# Designing a minibinder for a bacterial DUF2760 domain-containing protein

Target, a bacterial DUF2760 domain-containing protein: MSDNLSAKNLQNASLQTLVVLQRKGRLIDFLQENLSEYDDTQIGAAVRSIHSGCKETLSKYIDIKPIFKDEEGNEVTVDRGFDSRAIQLTGNVKGNPPFKGILRHRGWRAVKVQIPQLTSQEEGNNVLAPAEIEIL

Starting binder: GELKMPPFIRLLLRDLVRRLKQDLGITADDSEEFFEFFKDAPPSAVEEAIAYLRRMGVKDEGDIALMLLVLKYISDGKDTVENFIDFFRRN

Here is the predicted structure of the unmutated complex.
């Protein structure tokens, strides 16, 4: 019971994320397209439109910050007790913290997540975007 | 007439037109004036076209990109102002 409800909640949250990205950014429509039939100008305009819609959506519901504020390429120090889920070390990792290395990617952390819960009362709703039918 | 663009681009343009009308209060006549003025302008006038769009209230970079796509197709003879305005009025 509890595990099944948790799985349903995770599925609903995942679908809701796709719903909001599709609603403003047409992300699912874009990912389902065969881009080989478009010229670069069309793809460029489409990508700018999708980027704008998805960015607006994410900024509304998710506050995303870099894990490191340093510039990529800079030397950084990784102190004892670092969060290994947030910081991935590669290369010649020997000895103990502190480690000194080169920041290759700043990383991203979600510091606030407020995606609307749309479907908990509508169990089994897997519609990401409605079909649109014009009656003549 | 119908726009000569693929279905997915027309879907993005439908969304654009609805934002122009509903969010910005831009009319078909406003849009027609923009396209008629810039359709014969040289490619070097793109910054002027962007400035014109911003003065109309079109400031979102994605919206600007879609308007410039339509302008390019009209300027290249691949579509017409009339086709876009018909599309605007239908959506």
């Amino acid at each position: 019971m509890s595990d099944n409800l948790s799985a349903k909640n995770l599925q609903n949250a995942s679908l809701q994320t796709l719903v909001v990205l599709q609603r403003k950014g047409r992300l699912i429509d874009f990912l389902q397209e065969n881009l080989s039939e478009y010229d670069d100008t069309q793809i460029g305009a489409a990508v700018r439109s999708i980027h704008s819609g998805c960015k607006e959506t994410l900024s509304k519901y998710i506050d995303i910050k870099p894990i490191f504020k340093d510039e990529e390429g800079n030397e950084v120090t990784v102190d004892r007790g670092f969060d290994s889920r947030a910081i991935q070390l590669t290369g010649n990792v020997k000895g103990n913290p502190p480690f000194k290395g080169i920041l290759r990617h700043r990383g991203w952390r979600a510091v606030k997540v407020q995606i609307p819960q749309l479907t908990s009362q509508e169990e089994g709703n897997n519609v990401l975007a409605p079909a649109e039918i014009e009656i003549l | 007439g119908e726009l000569k663009m693929p279905p997915f681009i027309r879907l993005l343009l439908r969304d654009l037109v609805r934002r122009l009308k509903q969010d910005l209060g831009i009319t078909a006549d406003d849009s027609e004036e923009f396209f008629e003025f810039f359709k014969d302008a040289p490619p070097s006038a793109v910054e002027e076209a962007i400035a014109y769009l911003r003065r109309m209230g079109v400031k979102d970079e994605g919206d600007i990109a879609l308007m410039l796509l339509v302008l390019k197709y009209i300027s290249d003879g691949k579509d017409t102002v009339e086709n876009f305005i018909d599309f605007f009025r239908r959506n």

All structures and binding changes described here are computational predictions, not experimental observations.

## The two contact helices

The first design swaps Phe8→His and Leu66→Phe in the binder, and the predicted interface is plausibly far less stable. In the starting design, Phe8 on helix 1 rests against the target's Asp29, Phe30, Glu33 and Ile50, while Leu66 on helix 4 meets its Ala45 and Ser49. The variant has no reliable docked position. Histidine may be too polar for the first site or phenylalanine too bulky for the second, but the pair cannot be separated.

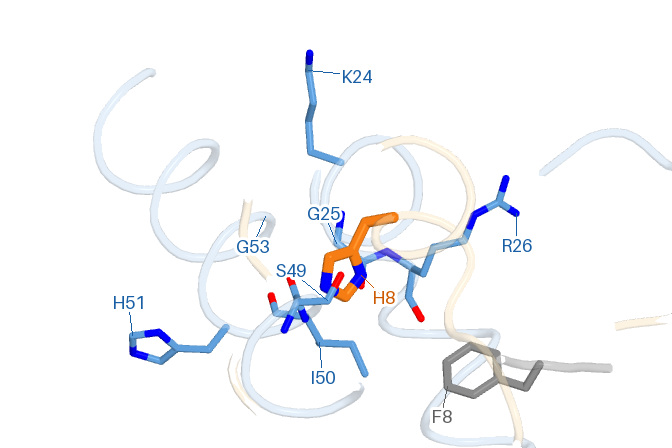
Phe8→His, with the variant laid onto the earlier pose near target Arg26, Ser49 and Ile50; the old side chain is gray, the new one orange and the target's residues blue. Dashes in these pictures mark polar contacts in a single prediction; a bond that most other predictions lack is treated as absent in the text.

In the design with Phe8→Glu and Leu69→Ser, the modelled interaction is greatly weakened, and the binder's placement is again uncertain. Glutamate would bring a negative charge close to the target's acidic Asp29 and Glu33. Serine would give up much of the surface that Leu69, on helix 4, lays against target Thr41, Gln42 and Ala45. Either could account for the loss.

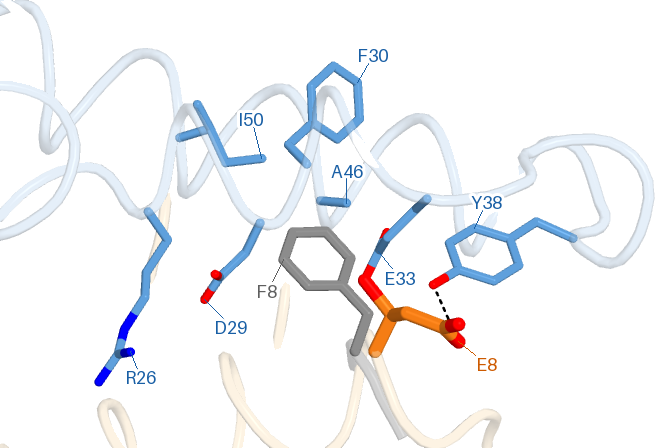
Phe8→Glu, shown with target Asp29, Phe30, Glu33 and Ile50.

## Helix 1 beside the target's Arg26

Per the model, Leu11→Phe on its own probably lowers affinity for the target. Both leucine and phenylalanine lie against the target's Arg26, so the contacts do not explain the drop. The ring finds no new partner and may simply fit less comfortably. The starting design remains the running best.

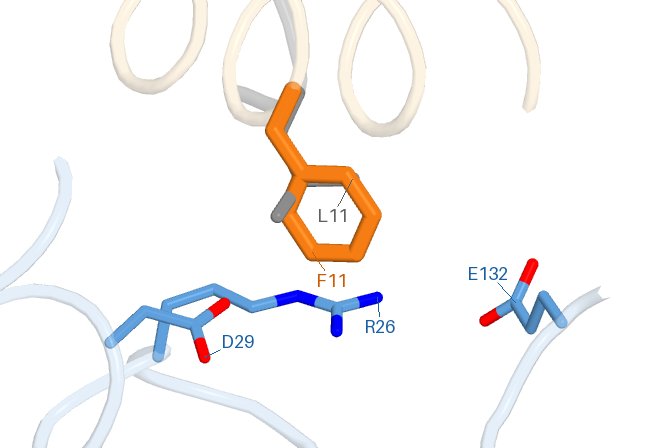
Leu11→Phe, shown with target Arg26, Asp29 and Glu132.

Following Asp15→Trp, the target is expected to be bound far worse than by the running best. The binder's Asp15, a turn further along helix 1, forms a salt bridge with target Arg26. Tryptophan cannot supply that charge, and the model no longer places the binder with confidence. The lost ion pair is a likely cause, though the added bulk may also matter.

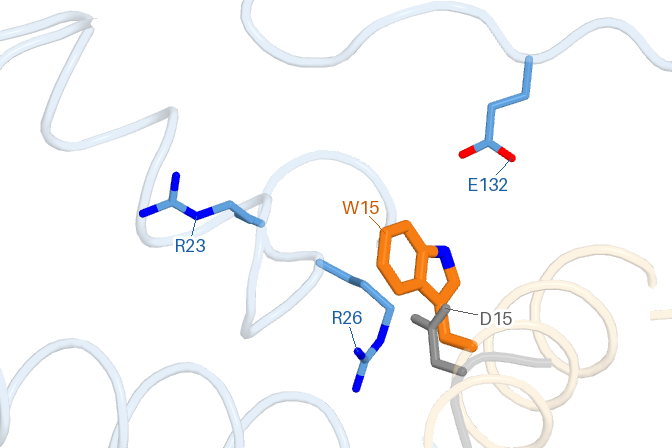
Asp15→Trp, shown with target Arg23, Arg26 and Glu132.

## Around the target's Gln42 and Ser49

With Ile9→Ser and Lys72→Tyr together, the predicted interface is plausibly much less stable. Ile9 on helix 1 sits against the target's Tyr38 and Gln42, and Lys72 on helix 4 touches its Thr41. One swap shrinks a hydrophobic side chain, and the other replaces a flexible, charged one with a ring. No dependable complex emerges to show which matters more.

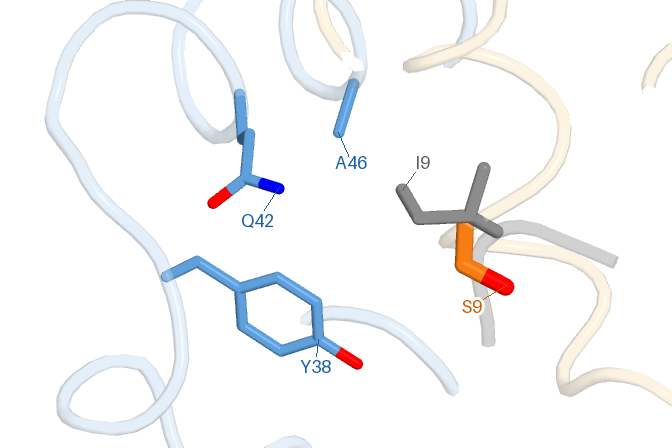
Ile9→Ser, shown with target Tyr38, Gln42 and Ala46.

In the Gly62→His design, the computed interaction is sharply weakened. The binder's Gly62, on helix 4, only grazes the target's Arg48, Ser49 and Ser52, yet histidine here leaves the binding position unresolved. Having no side chain may be what lets the helix approach closely, so a position with little contact is not necessarily free space.

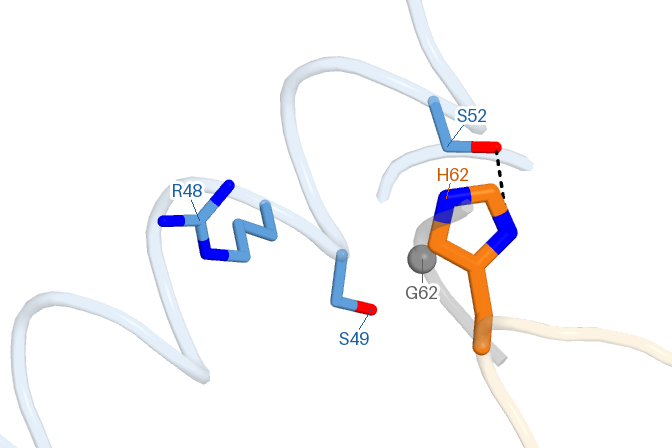
Gly62→His, shown with target Arg48, Ser49 and Ser52.

Per the model, Ile9→Gln probably lowers affinity a great deal. This single swap trades the branched hydrocarbon lying against target Tyr38 and Gln42 for a polar amide, and no convincing docking remains. The site seems to need a nonpolar surface, even though both target residues can form hydrogen bonds.

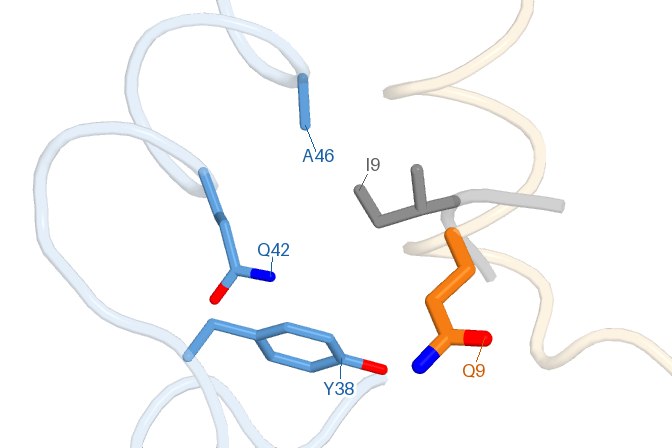
Ile9→Gln, shown with target Tyr38, Gln42 and Ala46.

## The hydrophobic faces of helices 1 and 4

Following Phe8→Tyr and Leu11→Phe, the target is expected to be bound far worse than by the running best, with no trustworthy pose. Leu11→Phe alone, beside target Arg26, costs less than this pair does. That suggests tyrosine adds a penalty, perhaps by bringing a hydroxyl near the target's nonpolar Phe30 and Ile50, although it is never tested alone.

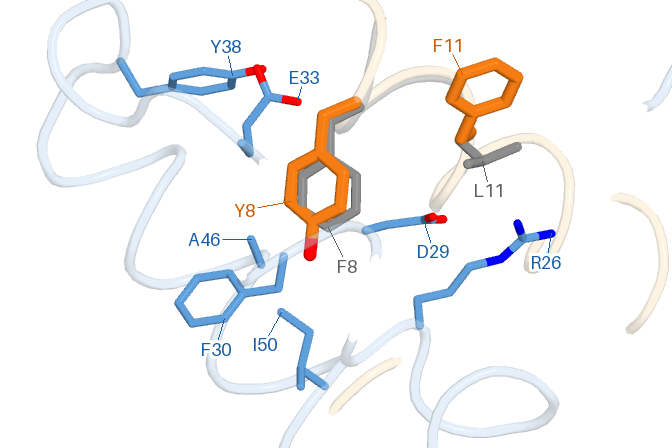
Phe8→Tyr and Leu11→Phe, shown with target Arg26, Asp29, Phe30, Glu33 and Ile50.

The predicted interface after Ile9→Tyr is plausibly far less stable. An aromatic ring might seem a natural partner for the target's Tyr38, but the model cannot settle on a bound arrangement. Taken with the serine and glutamine designs, this suggests that position 9 depends on both the compact shape and the nonpolar character of isoleucine.

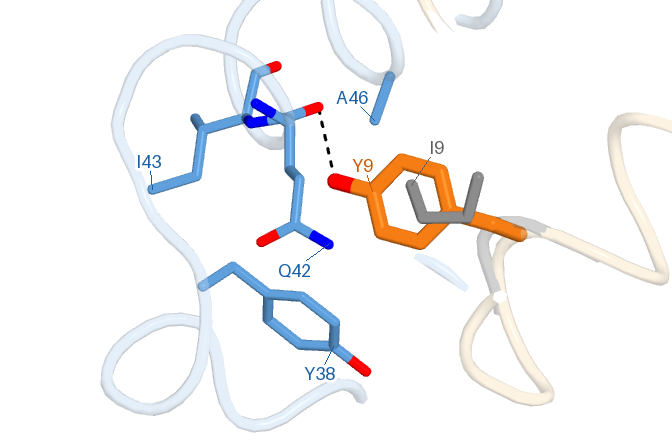
Ile9→Tyr, shown with target Tyr38, Gln42, Ile43 and Ala46.

In the Phe8→Trp design, the modelled interaction is preserved at about the same strength. Tryptophan keeps the contacts with target Phe30, Glu33 and Ile50, gives up Asp29, and reaches Leu35, Tyr38 and Ala46. The site evidently has room for a large, mostly nonpolar side chain, but the wider reach brings no clear benefit and the swap is not kept.

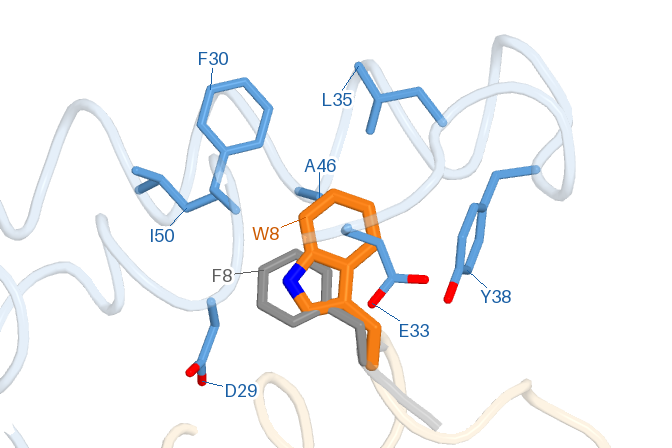
Phe8→Trp, shown with target Phe30, Glu33, Leu35, Tyr38, Ala46 and Ile50.

Per the model, Leu66→Ile probably leaves affinity about where it is. Isoleucine covers the same target residues as leucine, Ala45 and Ser49, so this spot on helix 4 appears to accept either branching pattern at this size. The running best is still the starting design.

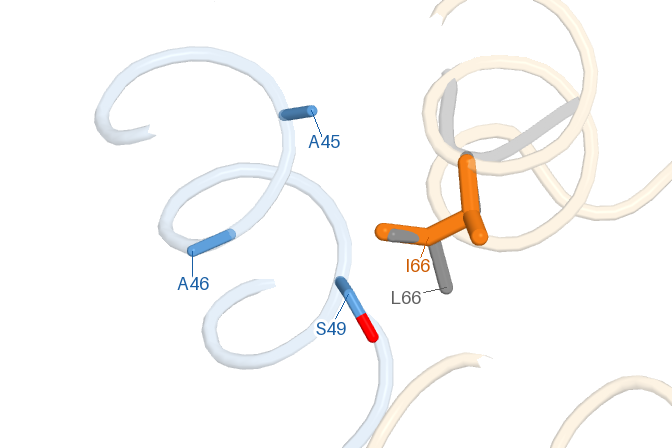
Leu66→Ile, shown with target Ala45, Ala46 and Ser49.

## The acidic rim and the start of helix 1

Following Pro7→Arg and Arg18→Lys, the target is expected to be bound better than by the running best. Pro7, at the start of helix 1, has no steady contact with the target, whereas Arg7 forms a salt bridge with its Glu33. Position 18 makes no lasting contact before or after. The binder's Phe8 also gains a backbone hydrogen bond to target Tyr38 and a contact with Ala46. The new charge pair and a reseated helix are a reasonable explanation, but neither swap is isolated. Both are carried forward in the new running best.

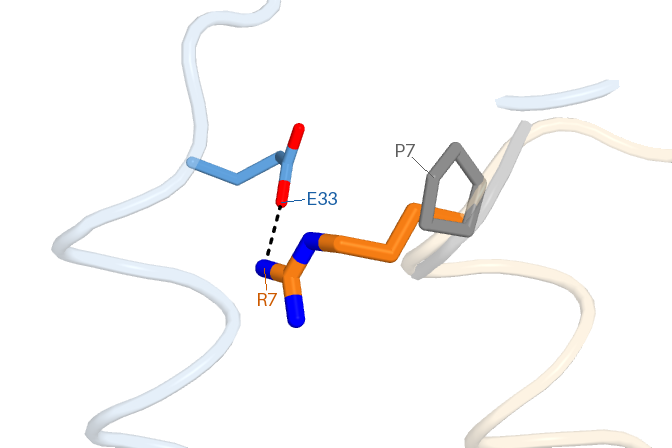
Pro7→Arg, shown with target Glu33.

Adding Tyr73→Glu gives a predicted interface that is plausibly more stable still. In the running best, Tyr73 on helix 4 leans on the target's Gln42 and hydrogen-bonds to it. Glutamate loses those interactions and sits near the target's Asp39, a like charge. The contacts therefore do not explain the gain. The swap is kept, and this design becomes the running best.

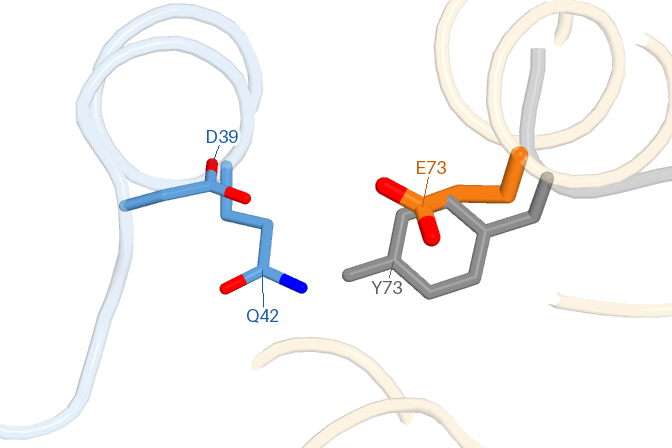
Tyr73→Glu, shown with target Asp39 and Gln42.

In the Leu11→Val design, the computed interaction is essentially preserved. In the current running best, Leu11 only brushes the target's Arg26 and Asp29. Valine makes firmer contact with Arg26, while the binder's Phe8 loses touch with target Ala46, and these shifts may offset each other. Position 11 seems to accept a smaller aliphatic residue more readily than a ring. Leucine stays.

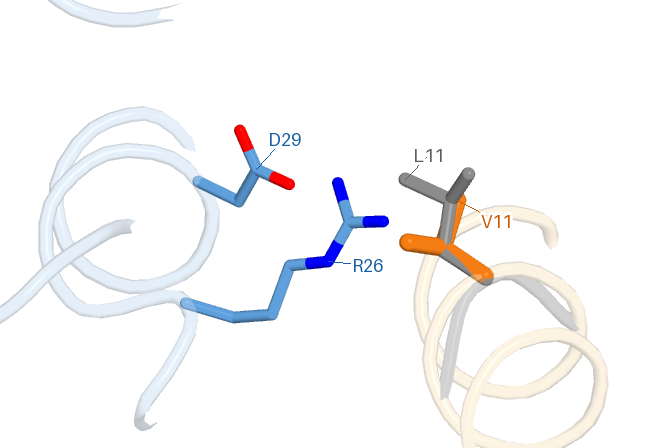
Leu11→Val, shown with target Arg26 and Asp29.

Per the model, Pro6→Trp probably lowers affinity substantially. Pro6, in the loop just before helix 1, nestles against the target's Tyr38 and Gln42. Tryptophan keeps Tyr38 but exchanges Gln42 for Glu37, and the binder's Phe8 loses both its backbone hydrogen bond to Tyr38 and its contact with Ala46. The small, rigid proline probably helps seat the start of the helix. The swap is dropped.

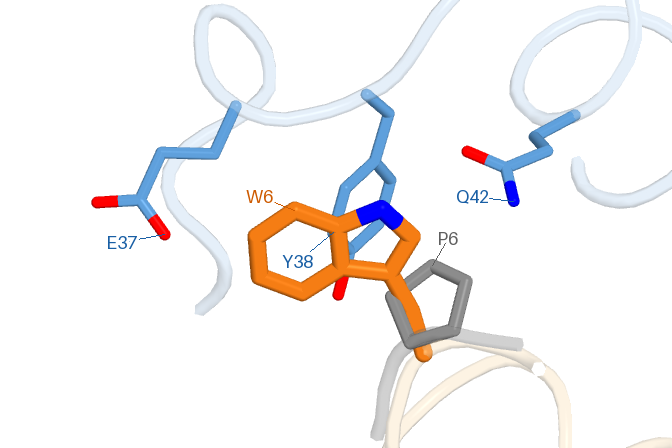
Pro6→Trp, shown with target Glu37, Tyr38 and Gln42.

Following Phe8→Leu, the target is expected to be bound better than by the running best. Leucine keeps the contacts with target Asp29, Phe30, Glu33 and Tyr38, including the backbone hydrogen bond, but gives up Arg26, Ala46 and Ile50. Its neighbors on the binder gain contacts: Arg7 with Glu33, Ile9 with Ala46 and Leu12 with Ser49. A smaller hydrophobic side chain may let the whole helix settle more snugly, a benefit that tryptophan's wider reach does not bring. The swap is kept.

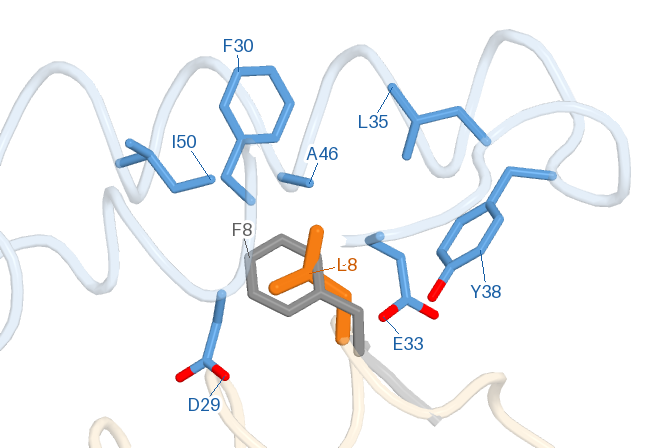
Phe8→Leu, shown with target Asp29, Phe30, Glu33, Tyr38, Ala46 and Ile50.

## The interface as a whole

The best design overall carries Pro7→Arg, Phe8→Leu, Arg18→Lys and Tyr73→Glu. It is predicted to bind far better than the starting design, with a confidently modelled interface.

Final binder: GELKMPRLIRLLLRDLVKRLKQDLGITADDSEEFFEFFKDAPPSAVEEAIAYLRRMGVKDEGDIALMLLVLKEISDGKDTVENFIDFFRRN

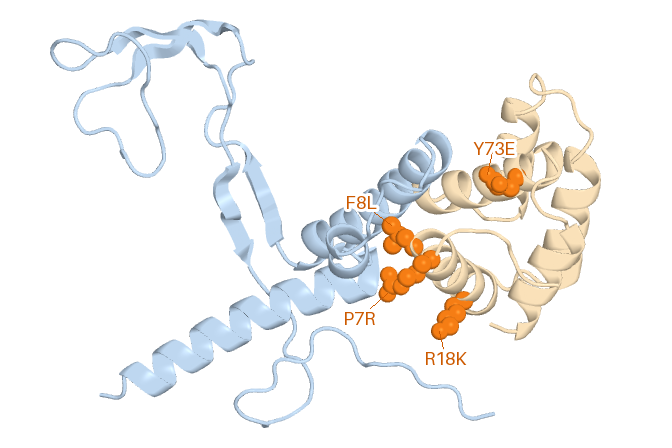
The whole final complex, with the target in pale blue, the binder in pale orange and the side chains that differ from the start as orange spheres.

The predictions favor compact nonpolar side chains in and just before the binder's helix 1. Pro6 and Ile9 meet the target's Tyr38 and Gln42, Leu8 meets Phe30 and Tyr38, and Leu12 spans Arg26, Ala46, Ser49 and Ile50. Leucine or valine suits position 11. Complementary charges flank this face, with binder Arg7 pairing with target Asp29 and Glu33, Asp15 with Arg26, and Arg14 with Glu132, although Arg14 is never varied.

On helix 4, the predictions favor glycine at 62, leucine or isoleucine at 66, and glutamate over tyrosine at 73, the last for reasons that remain unclear. The binder's Ala65, Leu69 and Lys72 complete this face, and nearby Asp60 hydrogen-bonds to target Ser52, but none of these is tested alone.

The swaps to avoid, by these predictions, are bulky rings at binder positions 6, 9, 11, 15 and 62, and a polar side chain at 9. Polar or charged residues at 8 also look risky, though that evidence comes only from paired swaps. Overall, the model favors a close fit of modest hydrophobic side chains, bordered by salt bridges, over added bulk.